Researcher: The target is ribosome-binding factor A: MAKKRIERLEEFILEELGLIIRKEFDDPTSSFISLTQVRLGSDLTQATVYISIFPDKHKNQVIDRLNRAHGFLQAKLYQRMSTYNLPKLYFKYDPSIAQSARINQLIEKNKEEK

The starting antibody Fv, numbered sequentially along each chain, is: VH: QVQLQESGPGLVKPSETLSLTCTVSGFSVRFRRWHWVRQAPGKGLEWLGVIDGGGNPTYNTPFTSRLTISVDTSKNQFSLKLSSVTAADTAVYYCARSFSLAFDHWGQGTLVTVSS VL: EIVLTQSPDFQSVTPKEKVTITCRASQSVGFLLHWYQQKPDQSPKLLIKHASILVSGIPSRFSGSGSGTDFTLTINSLEAEDAATYYCQQGLDRPLTFGQGTKLEIK

A model of the two together, with the target as the first chain:
Amino acid sequence: MAKKRIERLEEFILEELGLIIRKEFDDPTSSFISLTQVRLGSDLTQATVYISIFPDKHKNQVIDRLNRAHGFLQAKLYQRMSTYNLPKLYFKYDPSIAQSARINQLIEKNKEEK
Amino acid sequence: QVQLQESGPGLVKPSETLSLTCTVSGFSVRFRRWHWVRQAPGKGLEWLGVIDGGGNPTYNTPFTSRLTISVDTSKNQFSLKLSSVTAADTAVYYCARSFSLAFDHWGQGTLVTVSS
Amino acid sequence: EIVLTQSPDFQSVTPKEKVTITCRASQSVGFLLHWYQQKPDQSPKLLIKHASILVSGIPSRFSGSGSGTDFTLTINSLEAEDAATYYCQQGLDRPLTFGQGTKLEIK
């Protein structure tokens, strides 16, 4: 039960934060950024957010900027939630995805959601 | 822009299998989660189950033995099969997308009547 | 399974008046409580997500509040087009569940 509820919150964070980053995060590299996974700690105080970035040459810049912006991003999540203490966000690069296939899917998704 | 449309037979005989397809346009079924919800005439809404773009379904407990939900990414569709139907399965069937755990897009619904 | 109980089941309301509909959950659902409007022969439409977040395109006369087990949908200054059945829905636990509905009529 608690594990399945953590998975629901991970799904919520993944989808809401992905939208926030696409619409409100200023990325001067103009990279395609997609959240691939959220791992929420069992005590709900920390969330690791895994990020796919294209082109990957910008990965260190983008991850650094996301981590420096965690306060801004957390504040935007709070506007979407009224009753939970949101976890502190830590962003990590996800190298494990087949880049070209994943990037094509992300480009298609972004076109559809605008 | 995102649109969902249910299709399938409106009349099914008892003991047979109800089969519906939801066609999605303006968005890829590979992303988000896709649900079936039904509403018996004059009644409330009942969640049947969900599938993700990878084809991993979860079913409402009473339906686990009778319900199959599947996704076809090449056609951008997801489908429902409900076996061994009775008159109690007469309902309007809706397909829906969830985003952040809420149903943000719904099909128009299709009435399925189970009658001999 | 989390049971959602709405109150009232039915209400006849004069235009321009304030309407309040409640939803009580049998267990805490946190903030993961959503409100839908369903007009006759139409599919449900999401009005309020996550207890209190107004969905884009929904008139500002609609608002939501609450957390945990007790939630409220409010319509400030009812319009004739608001005649519909309203449902709450929890998104925390599977199976996902809906309230029994609240039918509003204009009179």

Modeller: Every structure and outcome here is a computed prediction, with no laboratory measurement behind it.

Researcher: Take heavy-chain glycine 26 to arginine, with light-chain phenylalanine 31 to threonine, isoleucine 53 to glutamate and leucine 92 to arginine. Is the effect on affinity positive, negative or null?

Modeller: Strongly negative, as predicted, with no reliable pose. Originally, light-chain Phe31 rests against target Leu9, Phe12 and Met81, and light-chain Leu92 against target Arg5. Lost hydrophobic contact and charge repulsion may both contribute.

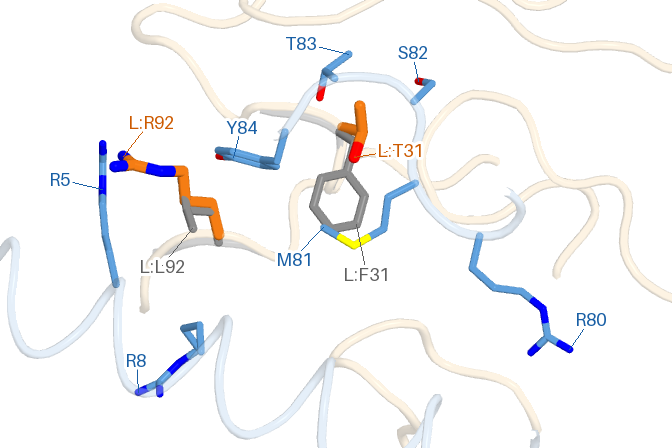
Light-chain phenylalanine 31 to threonine and leucine 92 to arginine, overlaid near target Arg5 and Met81, with old side chains gray, new ones orange and target residues blue. These views use one predicted model apiece and draw its polar contacts as dashes; only those that persist from model to model count as bonds in the text.

Researcher: My colleague expects poorer binding from heavy-chain glycine 26 to leucine, arginine 30 to isoleucine and arginine 33 to glycine, plus light-chain phenylalanine 31 to tyrosine. Do you agree?

Modeller: Yes, predicted binding is far poorer, and the new contacts are uncertain. Glycine cannot keep heavy-chain Arg33's salt bridge to target Glu11, one possible cause among several.

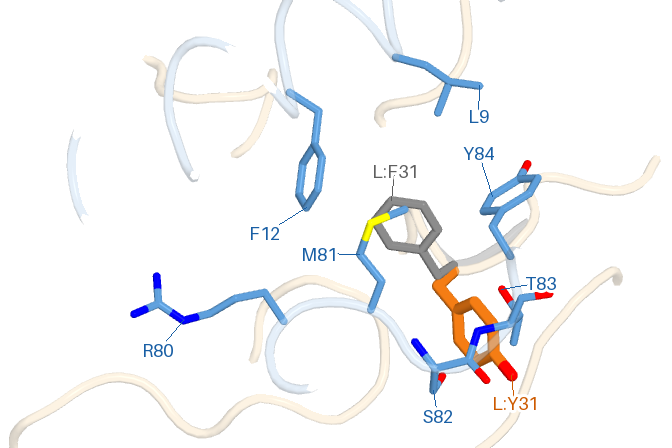
Light-chain phenylalanine 31 to tyrosine, overlaid near target Leu9, Phe12 and Met81.

Researcher: Could heavy-chain arginine 32 to lysine and serine 100 to threonine give a tighter hold?

Modeller: No, the modelled hold is much looser, without a dependable placement. Arg32 originally pairs with target Glu113, while Ser100 hydrogen-bonds to target Glu15 and Glu16. Even conservative swaps may disturb that geometry.

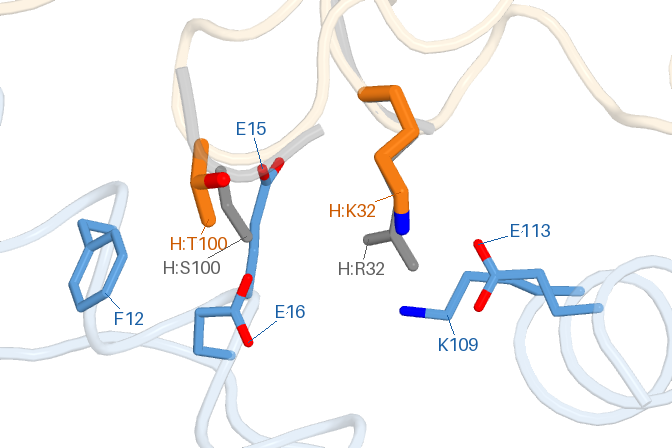
Heavy-chain serine 100 to threonine and arginine 32 to lysine, overlaid near target Glu15, Glu16 and Glu113.

Researcher: How does light-chain histidine 50 to tryptophan affect affinity?

Modeller: Predicted affinity falls sharply. His50 lies against target Phe12, but the tryptophan variant has no trustworthy pose, so contacts cannot explain the drop.

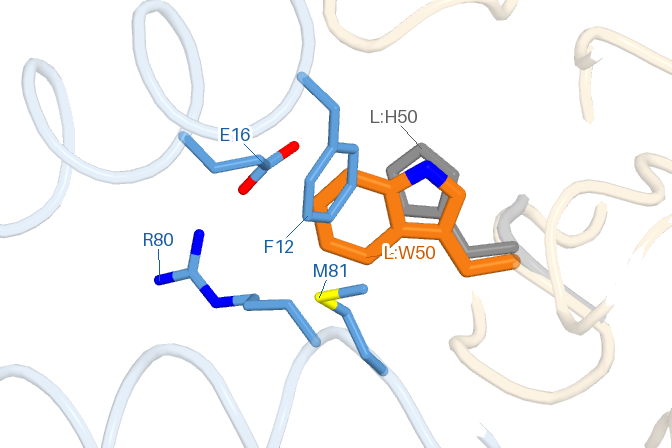
Light-chain histidine 50 to tryptophan, overlaid near target Phe12, Glu16 and Arg80.

Researcher: Is binding poorer with heavy-chain phenylalanine 27 to proline, arginine 33 to serine and arginine 97 to serine, plus light-chain leucine 32 to valine?

Modeller: Yes, far poorer in the prediction, which leaves the arrangement unresolved. The swaps remove heavy-chain Phe27's ring from target Lys109 and Glu112, and heavy-chain Arg33's charge from target Glu11. Either could matter.

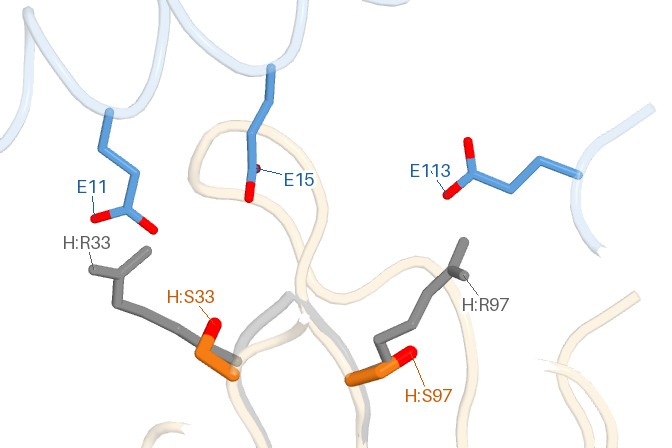
Heavy-chain arginine 33 to serine and arginine 97 to serine, overlaid near target Glu11 and Glu113.

Researcher: Could heavy-chain phenylalanine 27 to asparagine and serine 100 to glutamine, with light-chain glycine 30 to methionine and histidine 50 to leucine, tighten the hold?

Modeller: No, a much looser hold is expected, with no clear pose. Heavy-chain Ser100 and light-chain His50 both meet target Phe12 in the current lead, so that patch may be disrupted.

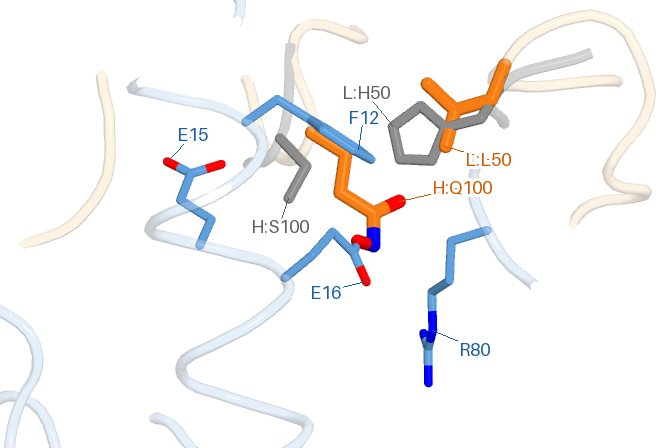
Heavy-chain serine 100 to glutamine and light-chain histidine 50 to leucine, near target Phe12 and Glu16.

Researcher: Is the effect of light-chain histidine 50 to tryptophan plus leucine 96 to glutamate positive, negative or null?

Modeller: Positive in the prediction, making this the current lead. Leu96 has no steady partner, whereas Glu96 forms a salt bridge with target Arg8. Trp50 keeps target Phe12 and reaches Glu16 and Arg80. Since tryptophan alone fares badly, the glutamate makes the difference, probably by anchoring the light chain.

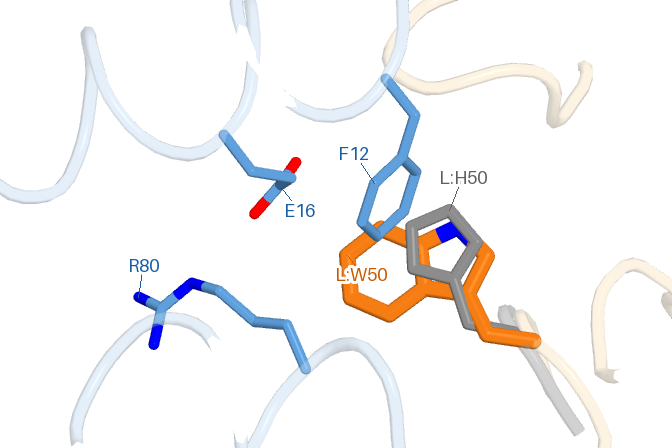
Light-chain histidine 50 to tryptophan, beside target Phe12, Glu16 and Arg80.

Researcher: My colleague thinks light-chain isoleucine 53 to arginine weakens binding. Is that so?

Modeller: No, predicted binding is stronger, and the swap is kept. Ile53 only grazes target Gln79 and Arg80. Arg53 puts its positive charge near that of target Arg80, so these contacts do not explain the gain.

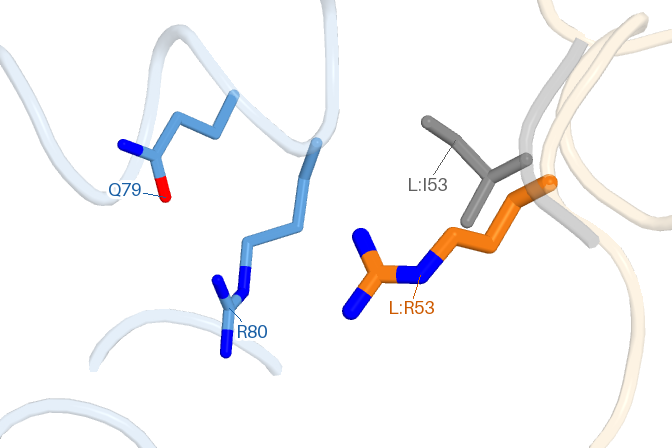
Light-chain isoleucine 53 to arginine, near target Gln79 and Arg80.

Researcher: Could heavy-chain arginine 33 to tyrosine give a tighter hold?

Modeller: No, the computed hold is looser. Tyrosine still lies against target Glu11 but loses the salt bridge, suggesting that charge matters here.

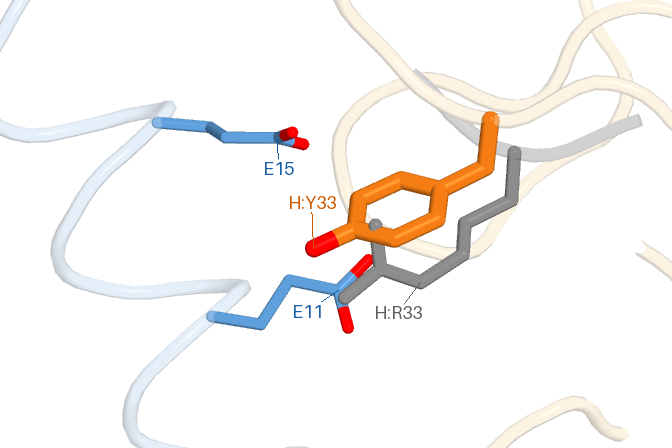
Heavy-chain arginine 33 to tyrosine, near target Glu11 and Glu15.

Researcher: What effect do light-chain phenylalanine 31 to glutamine and aspartate 93 to phenylalanine have on affinity?

Modeller: A strongly negative one is predicted, with no credible pose. The variant gives up both an aromatic ring against target Phe12 and Met81 and a salt bridge to target Arg5. Their costs cannot be separated.

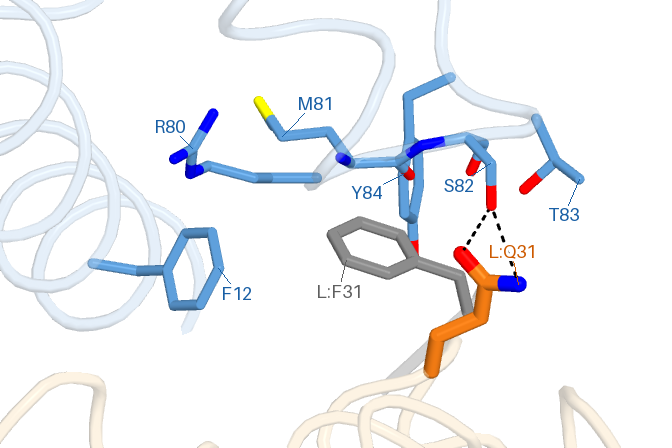
Light-chain phenylalanine 31 to glutamine, near target Phe12 and Met81.

Researcher: Does heavy-chain phenylalanine 99 to threonine weaken binding, as my colleague suspects?

Modeller: No, predicted binding is comparable, and the current lead stands. Phe99 rests on target Glu15 and Leu19, which threonine merely brushes, so the ring apparently adds little.

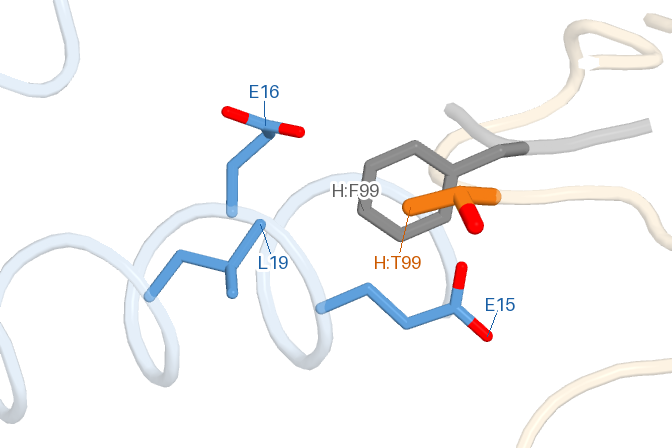
Heavy-chain phenylalanine 99 to threonine, near target Glu15, Glu16 and Leu19.

Researcher: Could light-chain serine 28 to glycine, glycine 30 to tyrosine, aspartate 93 to serine and arginine 94 to lysine tighten the hold?

Modeller: No, the modelled hold is far looser. Tyr30 gains contact with target Leu9, Leu44 and Tyr84, and Gly28 keeps the backbone hydrogen bond to target Arg5. However, Ser93 loses the salt bridge to that arginine, and Lys94 the packing against target Arg8. Those losses may outweigh the gains.

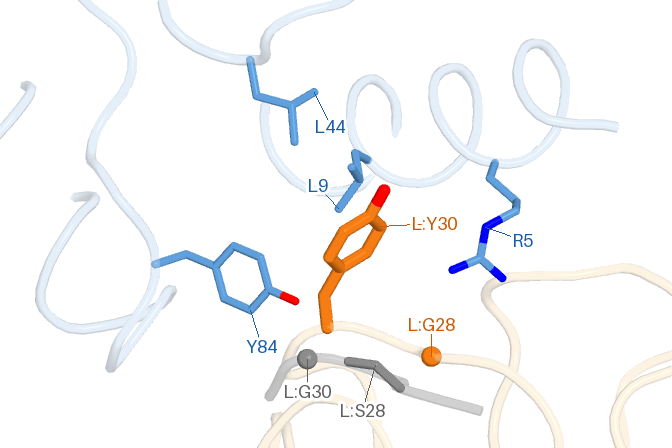
Light-chain glycine 30 to tyrosine and serine 28 to glycine, near target Arg5, Leu9 and Tyr84.

Researcher: Consider heavy-chain phenylalanine 99 to arginine and serine 100 to alanine, with light-chain glycine 30 to leucine and tryptophan 50 to histidine. Positive, negative or null?

Modeller: Positive for predicted affinity, and all four enter the current lead. Heavy-chain Arg99 trades contact with target Leu19 for a salt bridge to Glu16 and a hydrogen bond to Glu15's backbone. Heavy-chain Ala100 keeps its packing but loses serine's bond to target Glu16. Light-chain Leu30 newly meets target Leu9, while the restored His50 retains only target Phe12. Better charge matching may help, though no swap is isolated.

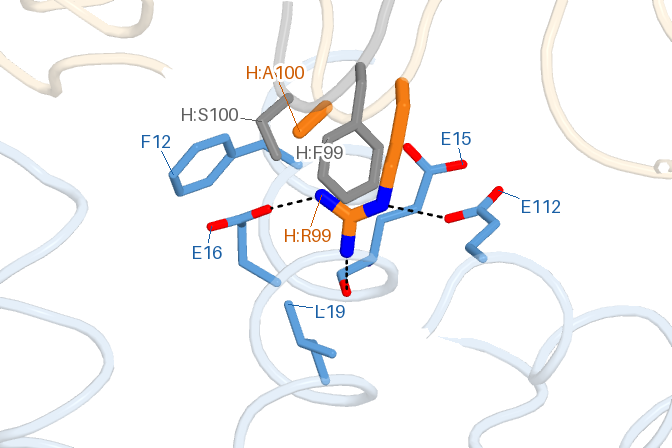
Heavy-chain phenylalanine 99 to arginine and serine 100 to alanine, near target Phe12, Glu15 and Glu16.

Researcher: Would you expect poorer binding from heavy-chain leucine 101 to alanine with light-chain serine 52 to asparagine?

Modeller: Yes, predicted binding is poorer. Leu101 fits against target Arg8 and Glu11, while alanine makes no lasting contact. Either residue at light-chain 52 only skims target Ser82, so the lost leucine is the likelier cause.

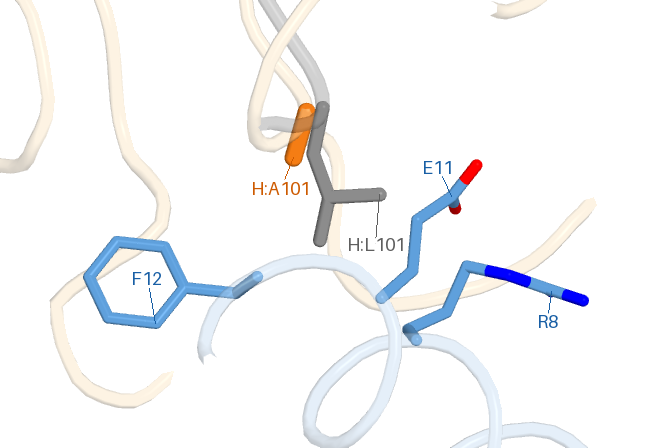
Heavy-chain leucine 101 to alanine, near target Arg8, Glu11 and Phe12.

Researcher: Could heavy-chain phenylalanine 31 to leucine and leucine 101 to aspartate, with light-chain leucine 92 to glutamine and aspartate 93 to tyrosine, strengthen the hold?

Modeller: No, the expected hold is much looser, and no convincing pose emerges. In the current lead, heavy-chain Phe31 covers target Gln105, Glu108 and Lys109, the leucines meet target Arg5, Arg8, Leu9 and Glu11, and light-chain Asp93 pairs with Arg5. Several supports probably weaken together.

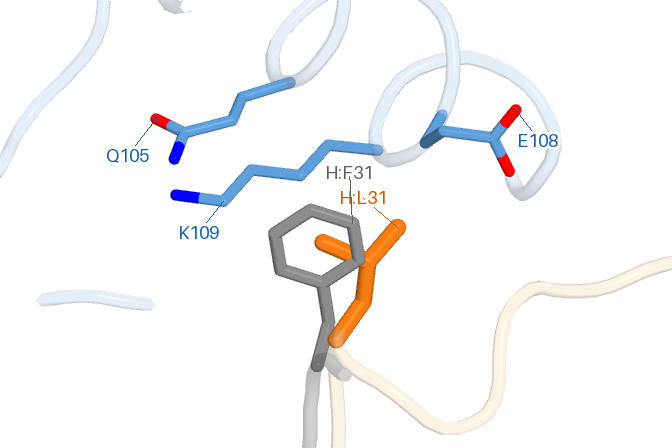
Heavy-chain phenylalanine 31 to leucine, overlaid near target Gln105, Glu108 and Lys109.

Researcher: What is the effect of heavy-chain phenylalanine 31 to tyrosine and alanine 100 to serine, with light-chain leucine 30 to isoleucine and phenylalanine 31 to tyrosine?

Modeller: Negative for computed affinity. Heavy-chain Tyr31 loses target Gln105, although heavy-chain Ser100 regains its bond to target Glu16. Both light-chain replacements reach target Tyr84, but the tyrosine loses target Ser82. These mixed changes offer no clear explanation.

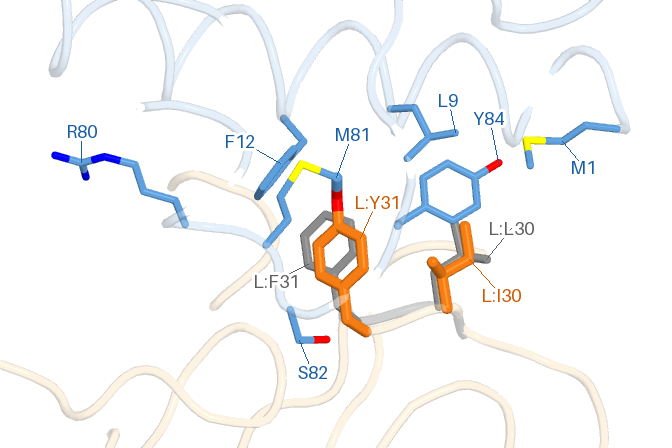
Light-chain phenylalanine 31 to tyrosine and leucine 30 to isoleucine, near target Leu9, Phe12 and Tyr84.

Researcher: Which design ranks best overall?

Modeller: The one carrying heavy-chain Arg99 and Ala100 with light-chain Leu30, Arg53 and Glu96. It has a confidently modelled interface and far better predicted binding than the start: VH: QVQLQESGPGLVKPSETLSLTCTVSGFSVRFRRWHWVRQAPGKGLEWLGVIDGGGNPTYNTPFTSRLTISVDTSKNQFSLKLSSVTAADTAVYYCARSRALAFDHWGQGTLVTVSS VL: EIVLTQSPDFQSVTPKEKVTITCRASQSVLFLLHWYQQKPDQSPKLLIKHASRLVSGIPSRFSGSGSGTDFTLTINSLEAEDAATYYCQQGLDRPETFGQGTKLEIK

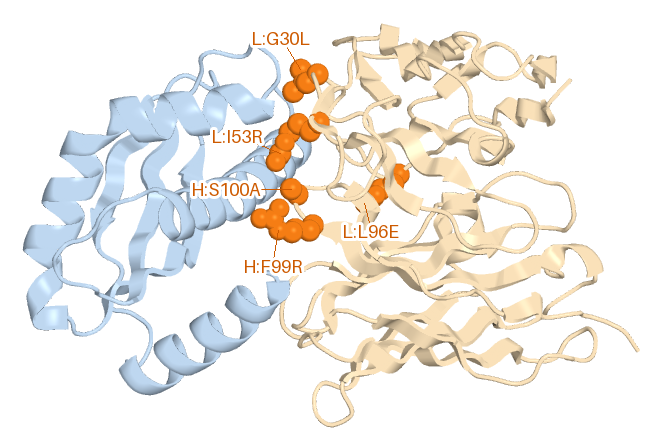
The final complex, with the target pale blue, the binder pale orange and side chains differing from the start as orange spheres.

Researcher: What does this target want from a binder?

Modeller: The predictions favor complementary charges around a hydrophobic patch. Acidic light-chain residues 93 and 96 suit target Arg5 and Arg8. Heavy-chain arginines 32, 33, 97 and 99 pair with the target's glutamates at 11, 15, 16 and 112. In the final complex, light-chain Arg53 also bridges to target Glu16.

For packing, they favor light-chain Leu30 and Phe31 over target Leu9, Phe12 and Met81. On the heavy chain, they favor a small residue at 100, leucine at 101, and Phe31 against the target helix bearing Lys109.

They argue against removing the charge at heavy-chain 33. Variants that neutralize light-chain 93, make light-chain 31 polar or shorten heavy-chain 101 also fare worse, though that evidence comes from combined swaps.